# Mutating an antibody against a DUF5615 protein

The surface this antibody covers is largely helical, with charged and polar side chains set among hydrophobic ones. It belongs to a DUF5615 domain-containing protein from Candidatus Lokiarchaeota archaeon.

Target: MKFLLDENVPLSIKEIINKLGYETITLKDENKLGIKNGEVAELSIKKNAIIITLDSDFLSIKKELLERCKIIYIKLHPRDPKIIASIVQKYLDNAVNKLNNPGKIILSENEIRFESP

Starting antibody Fv: VH: EVQLQESGPSLVKPSQTLSLTCSVTGDSVSSDLWSWIRKFPGNKLEYMGYINIFGRTLYHPSLKSRISITRDTSKNQYYLQLNSVTTEDTATYYCASFGPSVWGAGTTVTVSS VL: DIVLTQSPATLSVTPGDSVSLSCRASQSVSNLLHWYQQKSHESPRLLIKYATQLESGIPSRFSGSGSGTDFTLSINSVETEDFGMYFCQQANDWPDTFGGGTKLEIK

Modelled complex:
Amino acid sequence: MKFLLDENVPLSIKEIINKLGYETITLKDENKLGIKNGEVAELSIKKNAIIITLDSDFLSIKKELLERCKIIYIKLHPRDPKIIASIVQKYLDNAVNKLNNPGKIILSENEIRFESP
Amino acid sequence: EVQLQESGPSLVKPSQTLSLTCSVTGDSVSSDLWSWIRKFPGNKLEYMGYINIFGRTLYHPSLKSRISITRDTSKNQYYLQLNSVTTEDTATYYCASFGPSVWGAGTTVTVSS
Amino acid sequence: DIVLTQSPATLSVTPGDSVSLSCRASQSVSNLLHWYQQKSHESPRLLIKYATQLESGIPSRFSGSGSGTDFTLSINSVETEDFGMYFCQQANDWPDTFGGGTKLEIK
């Protein structure tokens, strides 16, 4: 299983996801920094990757794209990397199991919520 | 401030089990990812494996059949067991936090008859 | 496993010299490369994380650069306490691997 990390996801989170046994790609790795959320969604479909984002605006992209994407939104304010790491370690395996088909998962410090398209 | 200290035998005979303890102070053993790393004679370093905040482990493929990393949250310690050791397991063994950013002092273990 | 090749194996310098140490990966490790110093009879000390980020408490004469396969640790004006071994480590692909080290020694 492969993850596409939005540009605001800390590098420590990339390392932790890799240590959970998952492959990760970043927008920087793809030379695609600064592209819009719809373009990130298209890239995720092309790469067959689950998007990890901290950006709630990602949930407002075109409905046709949302229906084809697998999205993990980490809902956290402030965006403390240590707390993001805890959320990822706690829920990522469960989130992967729920995302066999397109959909979105909202992770917070103590909650995982699945929403189908 | 996080501090790590290894303890255990300095000499182990071939075919025995090497057992090491890492004592953690300044943080909880359940709040971070904790590693065992060893340095062989000749300065070769090997990342042996780790245990994460939920007790999930991942091991170096070459050690997978004989390594075990466990923890005891009540003692704030985590452990290395390496079964069926040979002289090639002679090394300095380090415990380390995530990164690794904090390393223990290291303990030298010789495997010899 | 990703092979990290460090060069040179030994670097002999006079205090005050500026030096660069190389770490080359057999395939891309993105920015997940760390640099450590290990002095005689001490444990390793993290200097640079994620290729370029200076660890807290490390002197600013240390810096890191590179991404992908080619990485450099630079020491501007070497001080006497800097002599010792330097290792790179990749954390992109499990198992994490280390380079063979560069010994920085007094000329």

All structures and outcomes here are computed predictions, unverified by experiment. Numbering is sequential along each chain, and residues not labelled heavy-chain or light-chain are the target's. Each variant is compared with the baseline, the best design so far.

## 1. Heavy-chain L33N, light-chain D96P

Problem: After L33N/D96P, how well does the antibody bind?

Solution: Probably much less well. Light-chain Asp96 forms a salt bridge with Lys19, which heavy-chain Leu33 only grazes. Proline cannot supply that charge, but the variant has no reliable pose to confirm a cause.

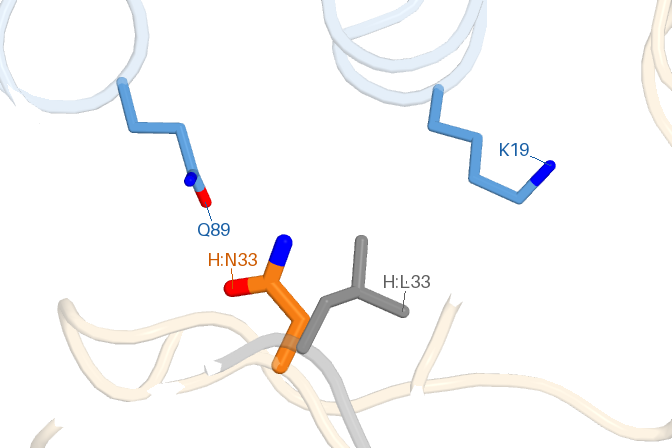
Heavy-chain L33N near Lys19 and Gln89, overlaid on the baseline pose, with the old side chain gray, the new orange and target residues blue. In every panel, a dashed line is a polar contact in that particular model; the description keeps to bonds found in a majority of the models.

## 2. Light-chain N92S/D96Q

Problem: Does the antibody bind better with N92S/D96Q?

Solution: No, it is predicted to bind far worse. In CDR-L3, light-chain Asn92 makes a backbone hydrogen bond to Asn18. Neutralizing light-chain Asp96 should ease repulsion from Glu15 but sacrifices the Lys19 salt bridge. The new placement is uncertain.

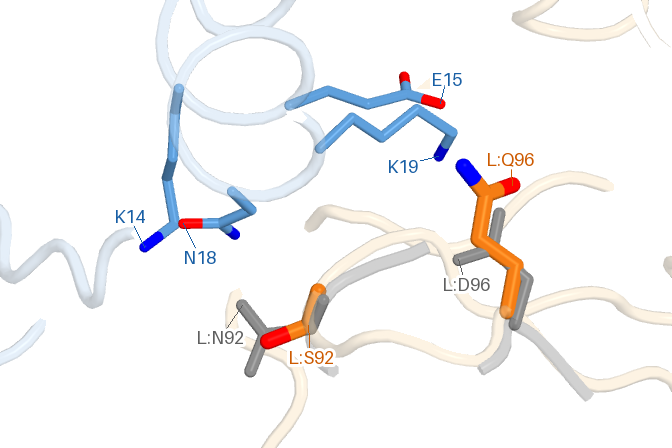
Light-chain N92S/D96Q near Glu15, Asn18 and Lys19, overlaid on the baseline pose.

## 3. Heavy-chain F98W, light-chain L32N/E55Q

Problem: Does F98W/L32N/E55Q reduce affinity?

Solution: Yes, predicted affinity falls. Heavy-chain Phe98 rests against Glu15 and Ile16, light-chain Leu32 against Lys14 and Glu15, and light-chain Glu55 has no lasting contact. Without a trustworthy new pose, the loss goes unexplained.

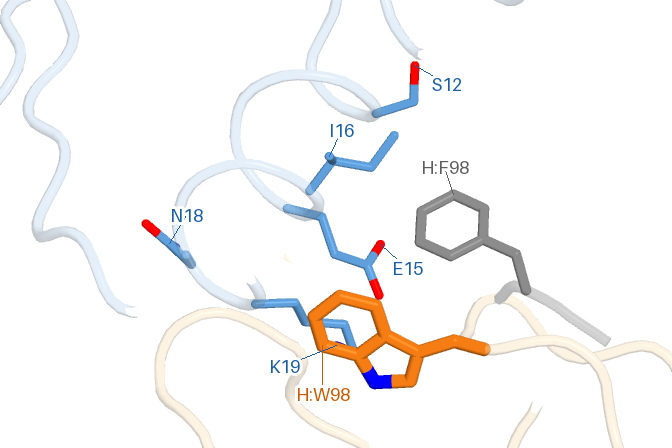
Heavy-chain F98W near Glu15 and Ile16, overlaid on the baseline pose.

## 4. Heavy-chain N52I/F98Y, light-chain A91H

Problem: Does the N52I/F98Y/A91H variant hold on more tightly?

Solution: Seemingly not; its modelled grip loosens sharply. Heavy-chain Asn52 only brushes Leu20 and Gln89, while heavy-chain Phe98 and light-chain Ala91 both meet Glu15. Enlarging both could crowd that spot, though no convincing pose emerges.

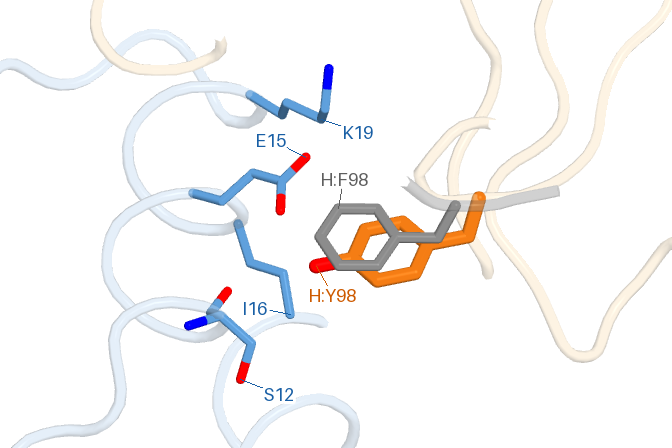
Heavy-chain F98Y with Ser12, Glu15, Ile16 and Lys19.

## 5. Heavy-chain F98W/P100D/S101G

Problem: If F98W/P100D/S101G were made, would binding suffer?

Solution: No, predicted binding improves, and this becomes the baseline. In CDR-H3, tryptophan keeps phenylalanine's contacts with Glu15 and Ile16, adds Ser12 and Ala85, and hydrogen-bonds to Glu15. Heavy-chain Asp100 forms a salt bridge with Lys82 where proline had no steady contact, and position 101 stays unengaged. Both the larger ring and the new charge may contribute.

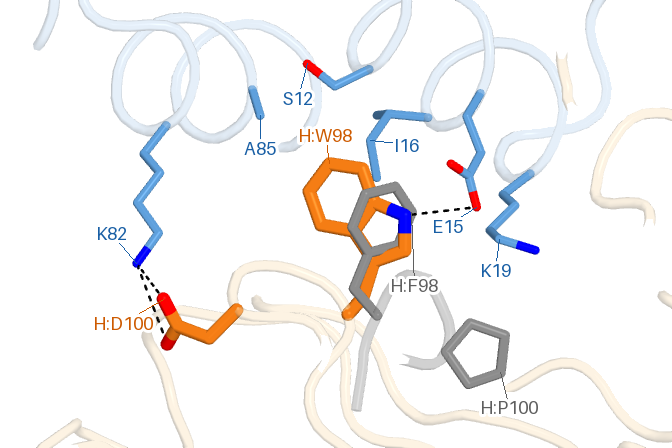
Heavy-chain F98W/P100D with Ser12, Glu15, Ile16, Lys82 and Ala85.

## 6. Heavy-chain F54G/W98H

Problem: Is binding enhanced by F54G/W98H?

Solution: No, computed binding is diminished. Glycine gives up most of heavy-chain Phe54's packing against Gln89 and Lys90. Histidine keeps the Glu15 hydrogen bond and reaches Lys19, but loses Ser12 and Ala85. New contacts from elsewhere in CDR-H2 to Gln89 and Leu20 apparently cannot offset the lost aromatic surface.

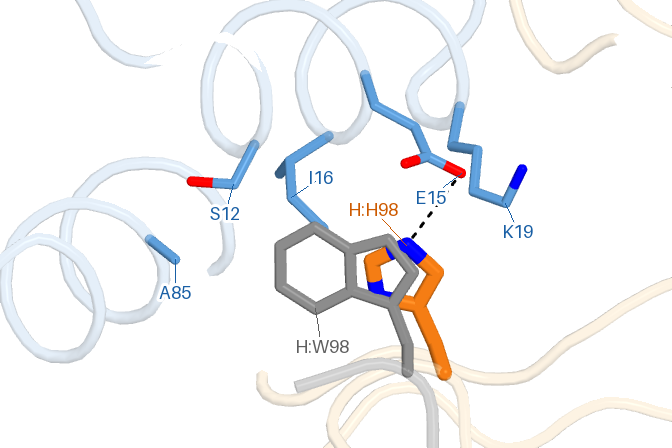
Heavy-chain W98H with Ser12, Glu15, Ile16, Lys19 and Ala85.

## 7. Heavy-chain F54Y, light-chain A91K/D96W

Problem: After F54Y/A91K/D96W, how well does the antibody bind?

Solution: Probably far less well. Heavy-chain Phe54 gains a hydroxyl beside Gln89 and Lys90, while the light chain loses its acidic partner for Lys19 and adds bulk near Glu15. The pose is too uncertain to separate these effects.

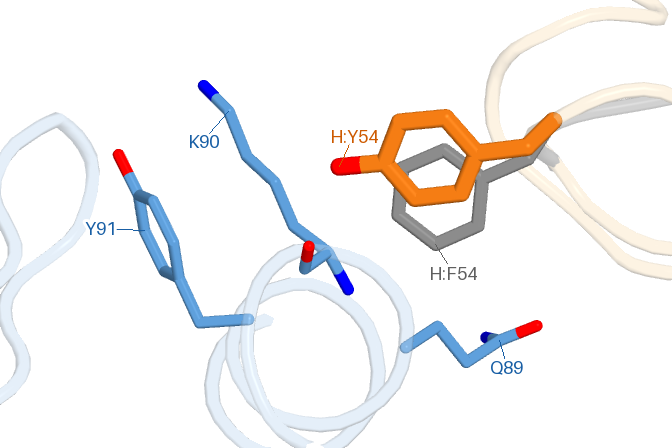
Heavy-chain F54Y near Gln89 and Lys90, overlaid on the baseline pose.

## 8. Heavy-chain R56L/G99F

Problem: Does the antibody bind better with R56L/G99F?

Solution: Yes, it is predicted to bind far better, giving a new baseline. Heavy-chain Gly99 scarcely reaches Lys82, whereas phenylalanine nestles against Ser12, Pro81, Lys82 and Ala85. At heavy-chain 56, leucine trades arginine's Asp93 salt bridge for packing against Gln89 and Lys90.

The neighbors adjust too: heavy-chain Asp32 and Leu33 settle against Lys82, heavy-chain Tyr50 leaves Lys19 to hydrogen-bond with Gln89, and heavy-chain Phe54 lets go of Gln89. Added nonpolar contact plausibly drives the gain, though neither mutation is tested alone.

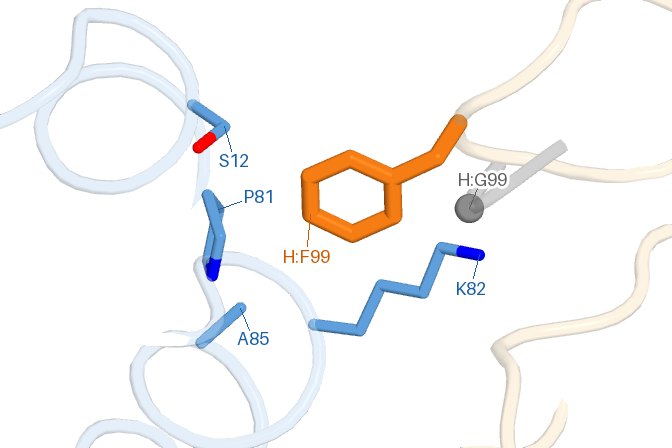
Heavy-chain G99F with Ser12, Pro81, Lys82 and Ala85.

## 9. Heavy-chain Y50T, light-chain Q53R/D96Y

Problem: Does Y50T/Q53R/D96Y reduce affinity?

Solution: Yes, expected affinity drops steeply, and no dependable pose remains. Threonine is probably too short to reach Gln89 as heavy-chain Tyr50 does, and the Lys19 salt bridge loses its acid. Light-chain Gln53 only skims Leu11 to begin with.

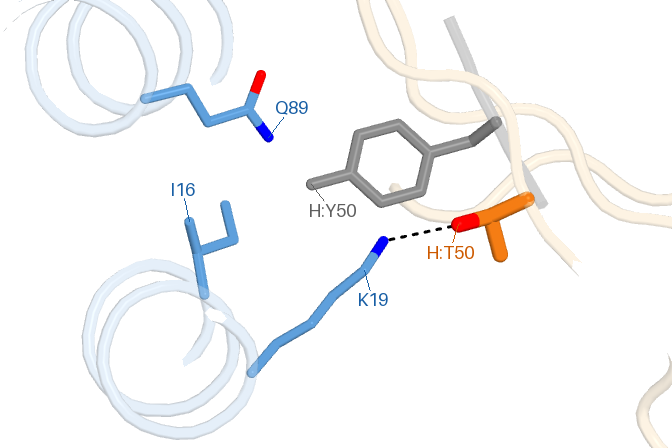
Heavy-chain Y50T with Ile16, Lys19 and Gln89.

## 10. Heavy-chain D32N/Y50E

Problem: Does the D32N/Y50E variant hold on more tightly?

Solution: Seemingly not; its predicted grip is much looser. Heavy-chain Asp32 pairs with Lys82, but neutral asparagine makes no steady contact. The antibody shifts, and heavy-chain Glu50 bridges to Lys82 instead of meeting Gln89. A relocated salt bridge appears to be poor compensation.

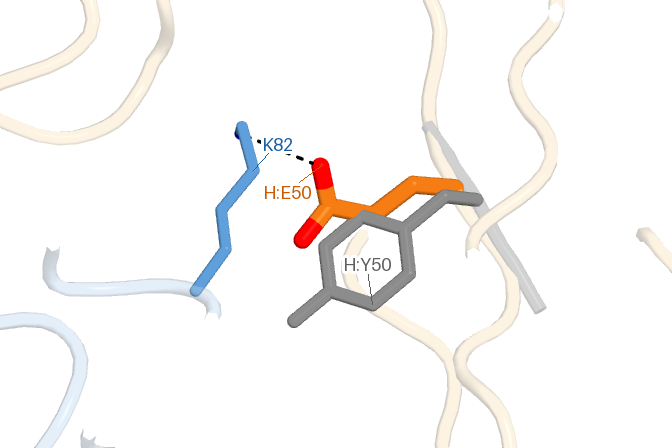
Heavy-chain Y50E with Lys82, the baseline antibody overlaid on the new pose.

## 11. Light-chain N31M/Y50K

Problem: If N31M/Y50K were made, would binding suffer?

Solution: Yes, predicted binding suffers badly. Light-chain Tyr50 lies against Leu11 and hydrogen-bonds to Glu15, while light-chain Asn31 hardly reaches Leu11. Lysine might suit Glu15's charge but lacks the flat ring. This is conjecture, since the variant's placement is unreliable.

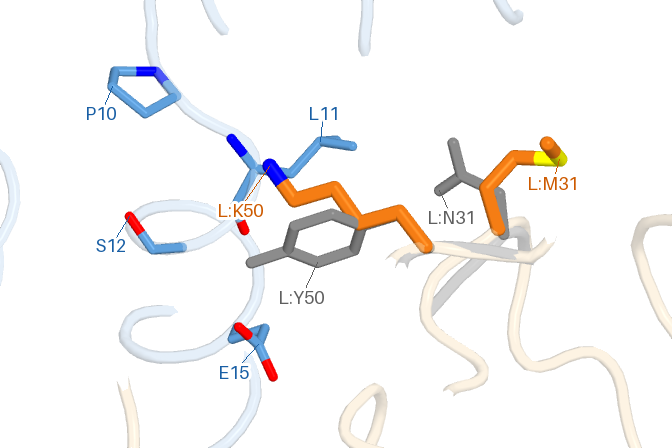
Light-chain N31M/Y50K near Leu11, Ser12 and Glu15, overlaid on the baseline pose.

## 12. Heavy-chain N52Y, light-chain S30Y

Problem: Is binding enhanced by N52Y/S30Y?

Solution: No, modelled binding is greatly diminished. Heavy-chain Asn52 touches Ser86 and hydrogen-bonds to Gln89. Tyrosine loses that bond and meets Ile16, Ala85 and Gln89 in a changed pose, perhaps because it is too large for the original one. Light-chain 30 loses its faint contact with Lys14.

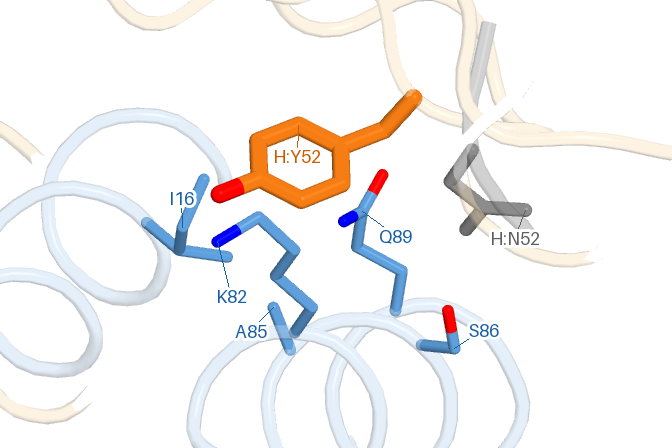
Heavy-chain N52Y with Ile16, Ala85, Ser86 and Gln89.

## 13. Heavy-chain Y50H, light-chain D96P

Problem: After Y50H/D96P, how well does the antibody bind?

Solution: Probably much less well. Histidine keeps neither tyrosine's packing nor its hydrogen bond with Gln89, and proline merely grazes Lys19 where aspartate formed a salt bridge. Either loss could matter.

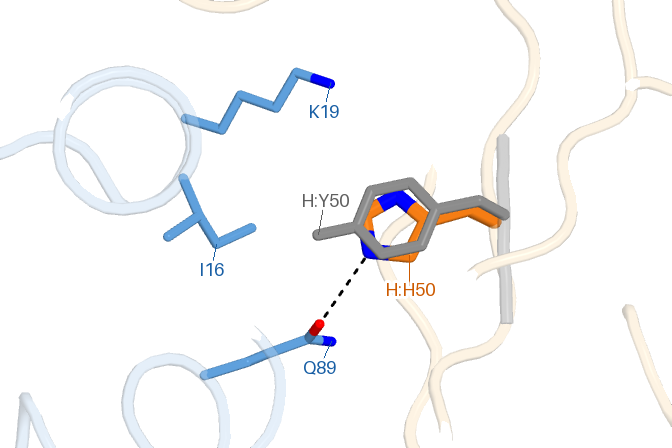
Heavy-chain Y50H with Ile16, Lys19 and Gln89.

## 14. Heavy-chain I53L/F54W

Problem: Does the antibody bind better with I53L/F54W?

Solution: No, it is expected to bind far worse. Heavy-chain Ile53 sits against Lys82 and Ile83, with a backbone hydrogen bond to Ser86. Heavy-chain Phe54 fits among Ser86, Ile87, Lys90 and Glu109. Both replacements stay hydrophobic, suggesting that shape matters, but no credible pose is available to check.

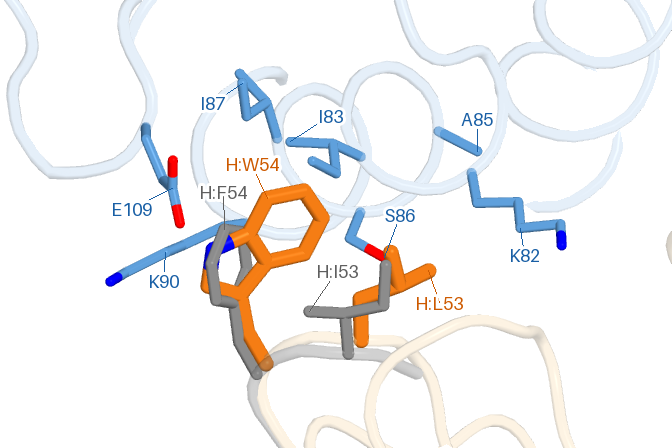
Heavy-chain I53L/F54W near Ile83, Ser86, Ile87 and Lys90, overlaid on the baseline pose.

## 15. Heavy-chain F99V, light-chain N92Y

Problem: Does F99V/N92Y reduce affinity?

Solution: Yes, predicted affinity decreases and the antibody repositions. Valine keeps none of heavy-chain Phe99's contacts around Pro81 and Ala85, possibly for lack of reach. Light-chain 92 exchanges its Asn18 hydrogen bond for a glancing touch on Pro81.

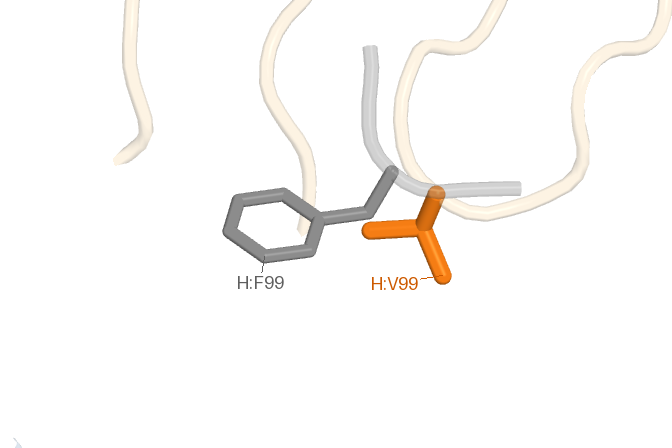
Heavy-chain F99V, the baseline antibody overlaid on the new pose, with no target residue close enough to draw.

## 16. Heavy-chain V29I, light-chain L32N

Problem: Does the V29I/L32N variant hold on more tightly?

Solution: Seemingly yes; its predicted grip tightens, and it becomes the baseline. Light-chain Asn32 gives up leucine's packing on Lys14, keeps Glu15 and adds a hydrogen bond to Asn18. The backbones of light-chain Ala91 and Asn92 now bond to Lys19. Heavy-chain Tyr50 and Thr57 lose hydrogen bonds to Gln89, though heavy-chain Asn52 gains packing there, and heavy-chain Trp98 leaves Lys19.

Heavy-chain 29 has no steady contact either way, but could act indirectly. L32N also appears in the unfavorable variant 3, so any benefit seems to depend on context.

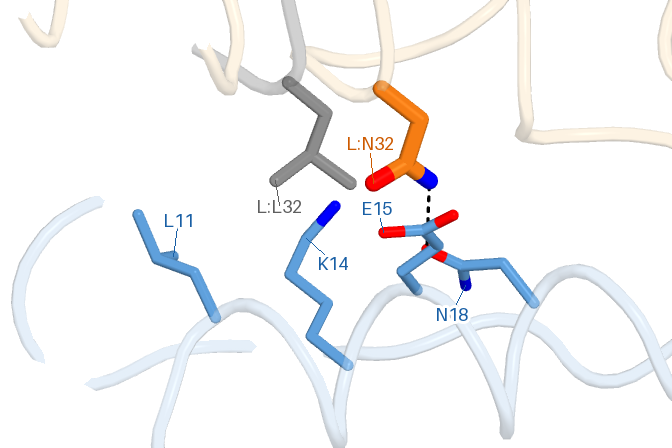
Light-chain L32N with Leu11, Lys14, Glu15 and Asn18.

## What this target wants

The best design is variant 16, which carries heavy-chain V29I/R56L/F98W/G99F/P100D/S101G and light-chain L32N. It has a confidently modelled interface and is predicted to bind far better than the starting antibody.

Final sequence: VH: EVQLQESGPSLVKPSQTLSLTCSVTGDSISSDLWSWIRKFPGNKLEYMGYINIFGLTLYHPSLKSRISITRDTSKNQYYLQLNSVTTEDTATYYCASWFDGVWGAGTTVTVSS VL: DIVLTQSPATLSVTPGDSVSLSCRASQSVSNNLHWYQQKSHESPRLLIKYATQLESGIPSRFSGSGSGTDFTLSINSVETEDFGMYFCQQANDWPDTFGGGTKLEIK

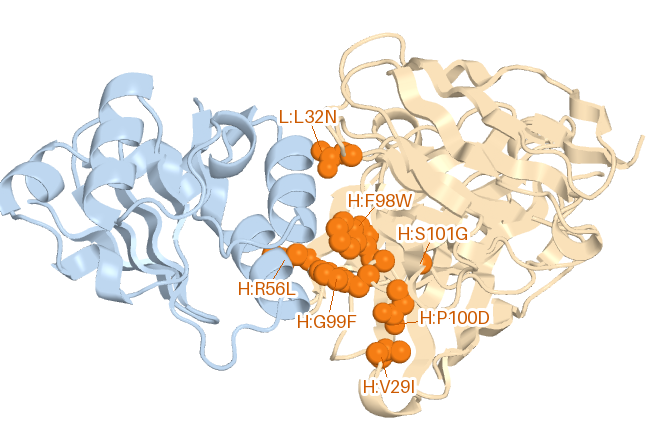
The final complex, with the target pale blue, the antibody pale orange and mutated side chains as orange spheres.

The predictions favor large aromatics in CDR-H3: heavy-chain Trp98 against Glu15 and Ile16, and heavy-chain Phe99 against Ser12, Pro81, Lys82 and Ala85. In CDR-H2 they favor heavy-chain Ile53, Phe54 and Leu56 along the helix from Lys82 to Lys90, with heavy-chain Tyr50 and the small, polar Asn52 at Gln89. Heavy-chain Asp32 lies against Lys82.

On the other helix, they favor light-chain Tyr50 at Leu11 and Glu15, polar light-chain Asn32 at Asn18, a small light-chain Ala91, and acidic light-chain Asp96 opposite Lys19.

Mutations always come in groups here, so individual credit is tentative. Still, the predictions argue against shrinking the interface aromatics, adding bulk at heavy-chain 52 or 54 or light-chain 91, and replacing either Tyr50 or light-chain Asp96.